# Design review: a minibinder for Arabidopsis HCS1

The starting design is an 86-residue minibinder built from β-strands and two helices, with no reliably predicted position on its target. That target is the chloroplastic biotin–protein ligase 1 (HCS1) of Arabidopsis thaliana, and the sequence used may cover only one domain of it.

Target sequence: AMESDASCSLVLCGKSSVETEVAKGLKNKNSLKLPDNTKVSLILESEAKNLVKDDDNSFNLSLFMNSIITHRFGRFLIWSPRLSSTHDVVSHNFSELPVGSVCVTDIQFKGRGRTKNVWESPKGCLMYSFTLEMEDGRVVPLIQYVVSLAVTEAVKDVCDKKGLPYIDVKIKWPNDLYVNGLKVGGILCTSTYRSKKFNVSVGVGLNVDNGQPTTCLNAVLKGMAPESNLLKREEILGAFFHKFEKFFDLFMDQGFKSLEELYYRTWLHSEQRVIVEDKVEDQVVQNVVTIQGLTSSGYLLAVGDDNQMYELHPDGNSFDFFKGLVRRKI

Starting binder: MTIKITFKIESNGLTIEVEVTVSDPEEAAEVFRYLLEWAEKFGVEKVEIEVRVEENGKTYKFTVKAETPEEALRILEEIIKRVKEL

Folding the sequences together gives this model.
């Protein structure tokens, strides 16, 4: 039973008997941990009937699992109605969980972004984290772009299959998702290195049916087609894993180049002209550049009006793409 | 001797944490140099190092924050030198 803010129940759900046996093993060993000495209770999906309150708005485990036809990703699910961080669950327990496991929560109260600010993610937001392995560290940073693409393509696929209007979700470099100039989602990737492999944990937040903090997909949809059926978090997540597994296989076999054309179609920055500001000896120096794409390392490639090439980095620059201004950080 | 190095970098929206356990200082330096070469390819924003040395049931802990990979390497080498003098 949940007794305090420092305790947590995790419901374990497997797609098939193989994953179900893994869940039983984890529960029997009580082998999952969370940071800050949070007490963890592991509960099998078959036992969760006594845990689930009569609340229609909870993530529907059966709906999600019935949609999964992938071979690796999304086949083992960890769910809790409220968590500090889905990302912490999969990253801290990477070696205990099948690779490709996903953790989902309805409410996340200590989510992490790139700025390390603490956010509480409201109900209706699709908050999930999953794992993967890679061997080549040089291409690990590009995984965030593969994930971004899979999210945008999953939204398109669900809308198409349900006969809904197209929602134009755009990717803002490096890891944000936008609709109509407003942020609807973000991606966080972390990795550890052990035994010559990179253990990658990917966190995704996507505003599907929440009213705040900015906008959500269903709000946009209501504005376009007020009488339409709405998007469900479970449908999008299922579609995400179908798209991601395909894209990940292409990425691992042929590199990011195999995905570039599709990526740039949804990319906010194609041929965008921006002013790059530098401060040199108390003077602001401005150069106008045109965004060309990504370098092989995943940074922005731009060309100036003088035909010189620029490589722009998130850790070396401050970006305001809506104002067309990029400032160099000191 | 048991030397545990926790090395963290942040680059391009990705956080990479490496934890390595080695048995002698020369191996520790070799692993650290490998990690620095690797970090250069990610555009390092911040380098954090924790070094723990266990010897005869005693644990010595050193925590280092460095602004650059070069500074971090210099500090690690100093830590290893001090450990060898124990």
């Amino acid at each position: 039973a949940m007794e305090s803010d420092a305790s947590c129940s995790l419901v374990l759900c497997g797609k098939s008997s193989v994953e179900t046996e893994v869940a039983k093993g984890l529960k029997n060993k009580n082998s999952l941990k969370l940071p800050d000495n949070t007490k963890v209770s592991l509960i099998l999906e078959s036992e969760a009937k006594n845990l689930v309150k009569d609340d229609d708005n909870s993530f529907n485990l059966s709906l999600f699992m019935n949609s999964i036809i992938t071979h690796r990703f999304g086949r083992f699910l960890i769910w809790s109605p409220r968590l500090s961080s889905t990302h912490d669950v999969v990253s801290h327990n990477f070696s205990e969980l099948p690779v490709g496991s996903v953790c989902v929560t309805d409410i996340q109260f200590k989510g992490r972004g790139r700025t390390k600010n603490v956010w509480e993610s409201p109900k209706g937001c699709l908050m999930y984290s999953f794992t993967l392995e890679m061997e080549d560290g040089r291409v690990v940073p590009l995984i965030q772009y593969v994930v971004s693409l899979a999210v945008t393509e999953a939204v398109k696929d669900v809308c198409d299959k349900k006969g809904l209007p197209y929602i134009d979700v755009k990717i803002k470099w490096p890891n944000d998702l936008y609709v109509n100039g407003l942020k609807v989602g973000g991606i966080l990737c972390t990795s550890t290195y052990r035994s010559k492999k990179f253990n990658v944990s990917v966190g995704v937040g996507l505003n599907v049916d929440n009213g705040q903090p900015t906008t959500c997909l269903n709000a946009v949809l209501k504005g376009m087609a007020p009488e339409s059926n709405l998007l469900k978090r479970e449908e999008i997540l299922g579609a995400f894993f179908h798209k991601f597994e395909k894209f990940f296989d292409l990425f691992m076999d042929q590199g990011f180049k195999s995905l570039e054309e599709l990526y740039y179609r949804t990319w906010l920055h194609s041929e965008q002209r921006v002013i790059v500001e530098d401060k040199v000896e108390d003077q602001v120096v401005q150069n106008v550049v045109t965004i060309q794409g990504l370098t092989s390392s995943g940074y922005l490639l731009a060309v100036g009006d003088d035909n010189q090439m620029y490589e722009l980095h998130p850790d070396g620059n401050s970006f305001d793409f809506f104002k067309g201004l990029v400032r160099r950080k000191i | 001797m048991t030397i545990k190095i926790t090395f963290k970098i942040e680059s391009n929206g990705l956080t990479i944490e490496v934890e390595v356990t080695v048995s002698d200082p020369e191996e520790a330096a070799e692993v650290f140099r490998y990690l620095l070469e690797w970090a250069e390819k990610f555009g390092v924003e911040k380098v954090e190092i924790e070094v723990r040395v266990e010897e005869n049931g005693k644990t010595y802990k050193f925590t280092v924050k460095a602004e650059t990979p070069e500074e971090a390497l210099r500090i690690l080498e100093e830590i290893i030198k001090r450990v060898k003098e124990l």

All structures and effects here are computed rather than measured, with each outcome reflecting how a predicted interface is rated. Each mutant is made from the baseline, the best design up to that point, and is compared with it. Changes always refer to the binder.

## Helix 1 and the loop between strands 1 and 2

Y34W, in helix 1, ranks as poorly as the starting design. The change offers a broader aromatic surface, but the binder has no dependable placement with either ring, so the tyrosine stays.

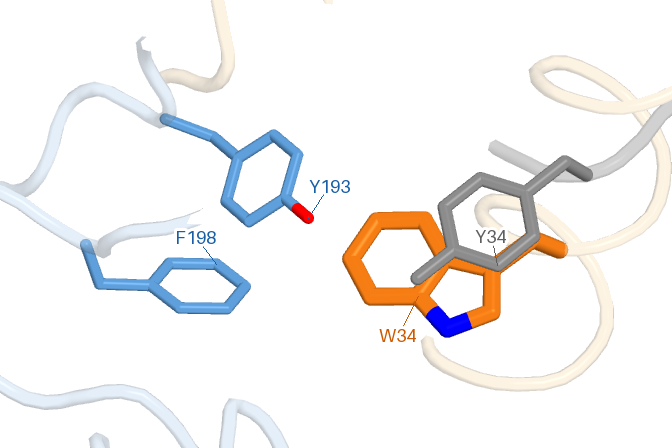
Binder change Y34W, with the old side chain in gray, the new one in orange, and target residues Y193 and F198 in blue. The close-ups each come from a single predicted structure, whose polar contacts are dashed; some don't hold up in repeat predictions, and the text doesn't count them.

N12M, in the loop between strands 1 and 2, also leaves the poor ranking unchanged. Trading a small polar amide for a flexible hydrophobic chain does not settle the binder on the target, and the change is dropped.

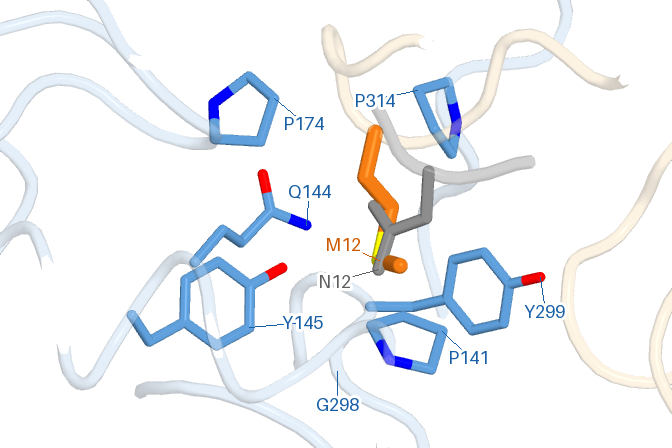
N12M, shown with target residues including P141, Q144 and Y299.

The combination of S11A, L14M and T15E ranks just as low as the baseline. It removes a hydroxyl from strand 1 and gives strand 2 an unbranched hydrophobic chain and a negative charge. No trustworthy contacts emerge, and the starting design remains the baseline.

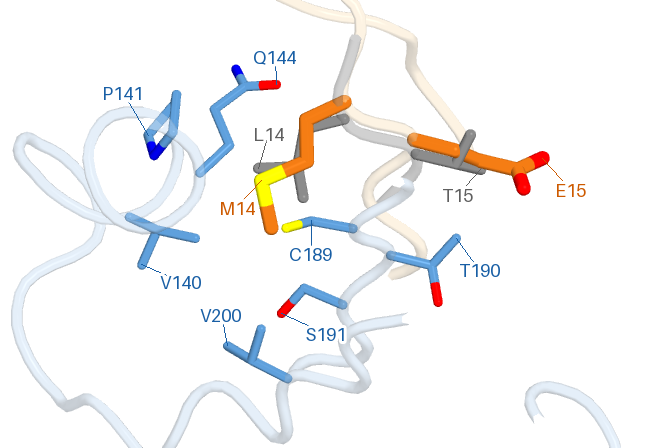
L14M and T15E, with target residues including V140, Q144, C189 and S191.

N12L with E45Y ranks equally poorly, although this mutant becomes the new baseline. Both changes make loop positions more hydrophobic, and the binder's position remains uncertain. L12 and Y45 are therefore carried forward without evidence that either helps.

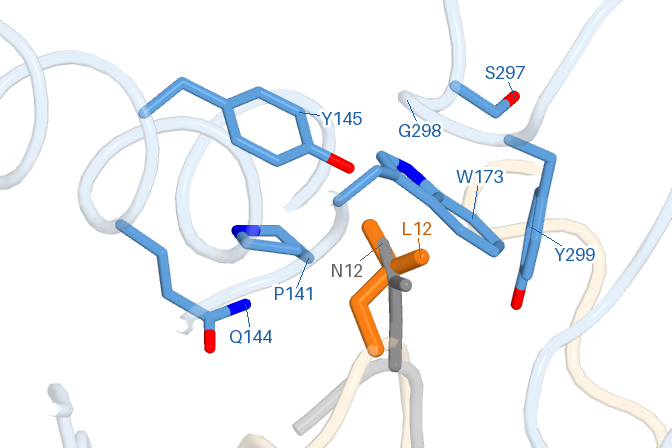
N12L among target residues including P141, W173 and Y299.

For S11A, L12M and Y34W together, the predicted effect is roughly neutral. The mutant trims strand 1, makes the loop side chain more flexible and enlarges the ring on helix 1. There are still no reliable contacts to compare, and the baseline stands.

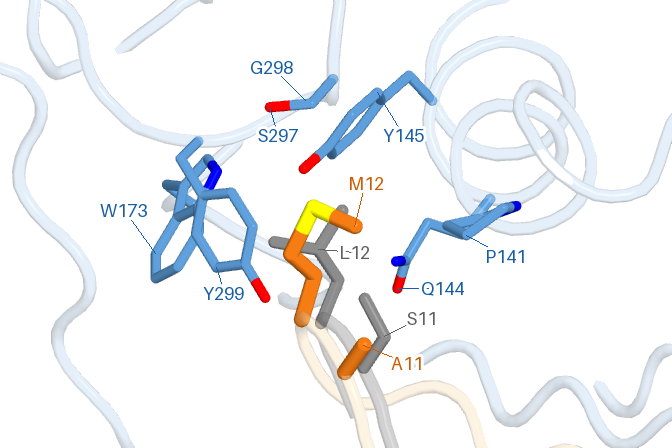
L12M and S11A, with target residues including P141, Q144, W173 and Y299.

Pairing T15E with V83I leaves the ranking as poor as before. The first change adds a charge to strand 2, and the second slightly enlarges a hydrophobic side chain in helix 2. The binder still finds no definite site, and neither is kept.

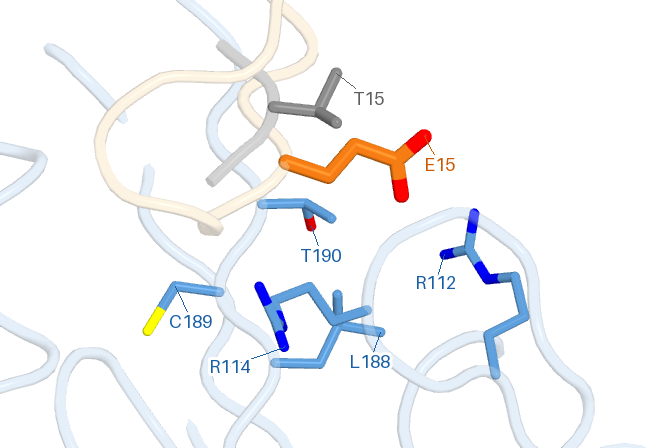
T15E, drawn with target residues including R112, R114 and T190.

L12M with V18I ranks no higher than the weak baseline. Both are conservative hydrophobic exchanges, in the loop and strand 2 respectively. The placement stays unresolved, and the mutant is set aside.

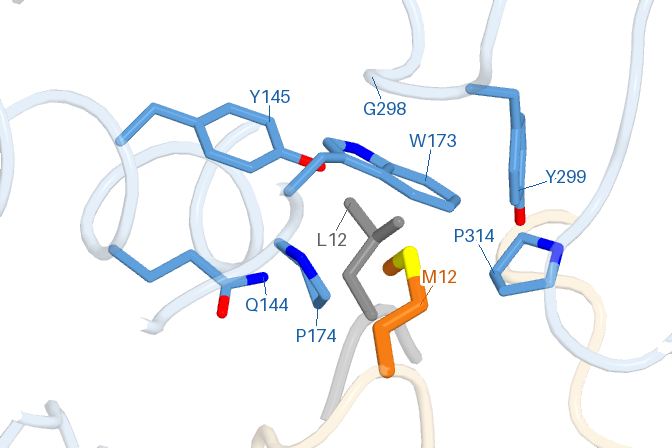
L12M, with target residues including Q144, Y145, W173 and Y299.

## The face of helix 1

L12M, T15E and K41W together are predicted to improve binding, and all three enter the baseline. Contacts cannot explain the gain, because the binder's position is uncertain both before and after. K41W, which replaces a charged chain on helix 1 with a large aromatic one, is the only change not tried earlier. It is not tested alone, however, so the credit belongs to the combination.

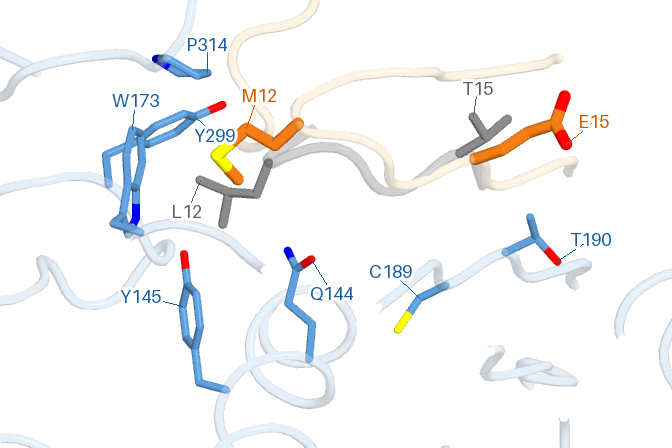
L12M and T15E, with target residues including Q144, W173, C189 and T190.

W38I with W41D is predicted to be about harmless, and the baseline stays as it is. Helix 1 loses two tryptophans, one to a smaller branched chain and one to an acid. Neither design has a dependable placement, but the similar ranking cautions against attributing the previous gain to W41 alone.

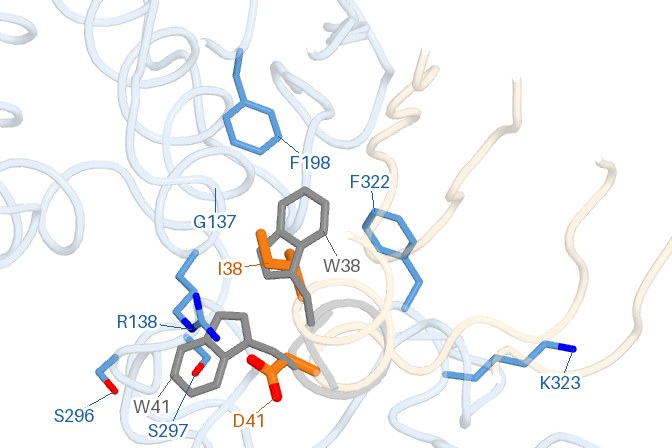
W41D and W38I, with target residues including G137, R138, S296 and S297.

Y34W with W38L ranks far higher, and both changes are carried forward. The binder now has a well-defined position on the target. Its W34 rests against the target's aromatic strand residues Y193 and F198, while its L38 lies against G137 and R138 on a target helix.

A plausible reading is that bulk has moved to where it fits. A broad indole suits the aromatic patch, and a compact leucine may let the helix approach the target's glycine closely. Y34W made no difference in earlier backgrounds, and neither change is isolated here, so the result belongs to the pair in this setting.

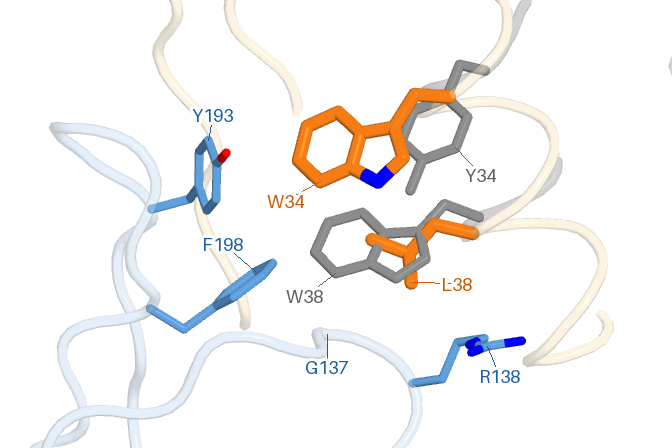
W38L and Y34W, with target residues G137, R138, Y193 and F198.

## The periphery and the edge of strand 2

The predicted effect of M1S with R82L is negative, and the mutant is discarded. Neither the N-terminal position nor the one in helix 2 keeps up a contact with the target, before or after. Elsewhere, binder M12 loses its contact with target S297. An indirect shift in the fold or its seating is possible, but the contacts do not show which change is responsible.

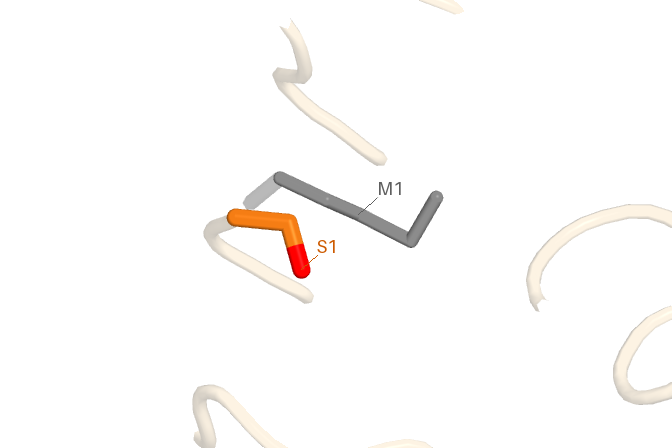
M1S, with no target residue near enough to be drawn.

E19I, in strand 2, ranks about level with the baseline and is not adopted. The glutamate forms a salt bridge with target R194. The isoleucine instead lies against target T192 and R194, with its backbone hydrogen-bonded to that of target Y193. Packing appears to compensate for the lost charge pair, which suggests that the salt bridge is replaceable.

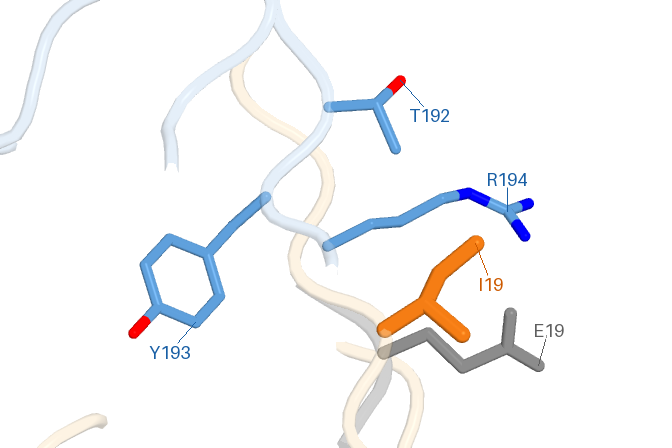
E19I beside target residues T192, Y193 and R194.

S11A, L14M and E67S are together predicted to be helpful, and this mutant becomes the baseline. Binder S11 hydrogen-bonds to target Y299, whereas A11 only grazes target P141, Q144 and Y299. Binder position 67, in a loop, makes no lasting contact with either side chain.

Binder L14 touches target V140, Q144 and C189. M14 keeps these partners and also reaches P141, I143, T190, S191 and V200, in a pocket between the target's helix and strands. The flexible, unbranched methionine probably fills this space better, though its contribution is not isolated. S11A and L14M gave no gain alongside T15E in the starting design, so any benefit may require an interface that is already seated.

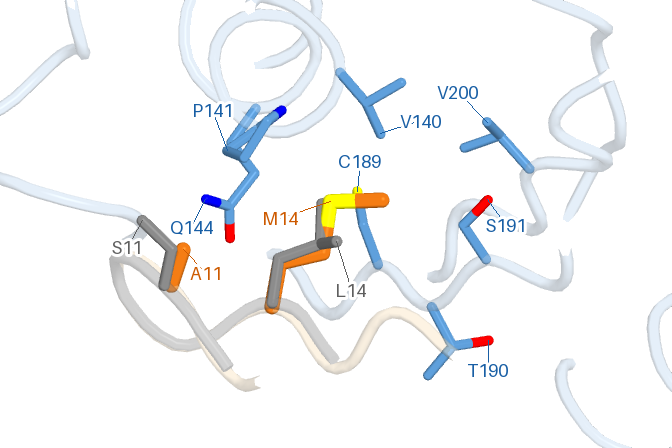
L14M and S11A, with target residues including V140, P141, C189 and V200.

The mutant combining M14W, E40I and W41Y is predicted to impair binding severely and is rejected. The binder no longer has a reliable position at all. In the baseline, its M14 fills the pocket just described, and its E40 only brushes target R327. Its W41 hydrogen-bonds to the backbone of target R138 and leans on target R138, S296 and S297.

A rigid tryptophan may be too large for the methionine's pocket, and tyrosine may not reproduce the indole's shape or hydrogen-bond geometry. E40I also puts a β-branched residue in a helix, which is generally unfavorable. Any of the three could contribute to the loss.

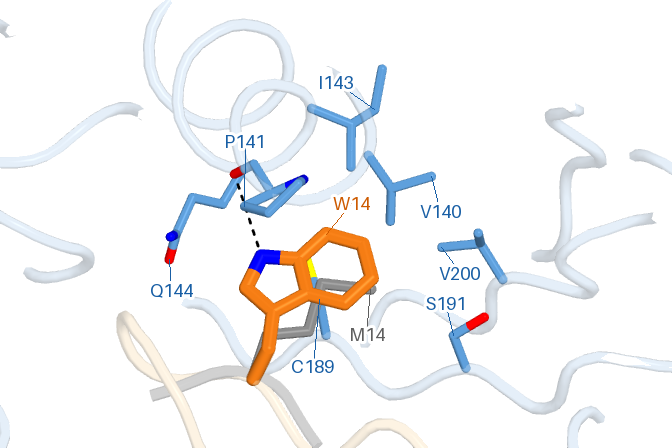
M14W among target residues including V140, I143, C189 and V200.

## The interface as a whole

The best design is the baseline established by S11A, L14M and E67S. It ranks far higher than the start and has a confidently predicted interface. Relative to the start, it carries S11A, N12M, L14M, T15E, Y34W, W38L, K41W, E45Y and E67S.

Final binder: MTIKITFKIEAMGMEIEVEVTVSDPEEAAEVFRWLLELAEWFGVYKVEIEVRVEENGKTYKFTVKASTPEEALRILEEIIKRVKEL

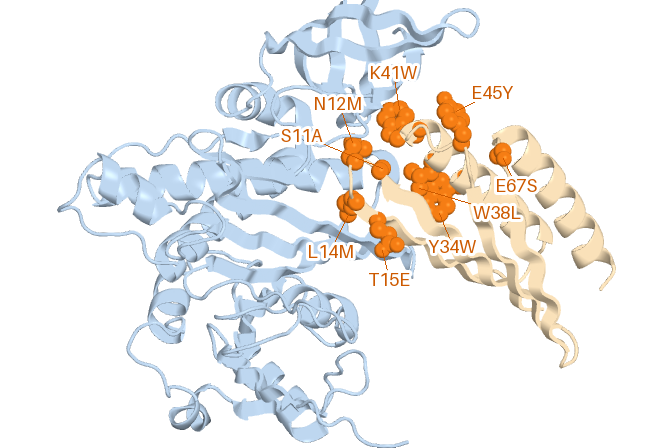
The final complex, with the target in pale blue, the binder in pale orange, and side chains that differ from the start as orange spheres.

The predictions favor a binder strand that pairs with the target's strand at S191 and Y193. Binder E15, E17 and E19 do this through backbone hydrogen bonds, so strand geometry may matter more than their charge, and position 19 accepts either glutamate or isoleucine. The alternating side chains are hydrophobic: binder I16 meets target V140, P141, S191 and F198, while binder V18 and V20 rest on target Y193.

Around the start of that strand, the favored design uses flexible hydrophobic chains. Binder M14 fills the pocket lined by target V140, I143, C189 and V200. Binder M12 lies among target P141, W173 and S297 to Y299, with its backbone hydrogen-bonded to target Q144.

On helix 1, the predictions favor a large aromatic at position 34, facing target Y193 and F198, together with a smaller aliphatic residue at 38, facing target G137 and R138. Binder W41 and F42 add aromatic packing around target R138, and the F42 backbone hydrogen-bonds to target Y299. In the following loop, binder Y45 lies against target R327 and hydrogen-bonds to it, although its separate value is untested.

The predictions argue against combining extra bulk at binder position 14 with E40I and W41Y. They also disfavor M1S with R82L, so positions away from the interface should not be assumed free to change.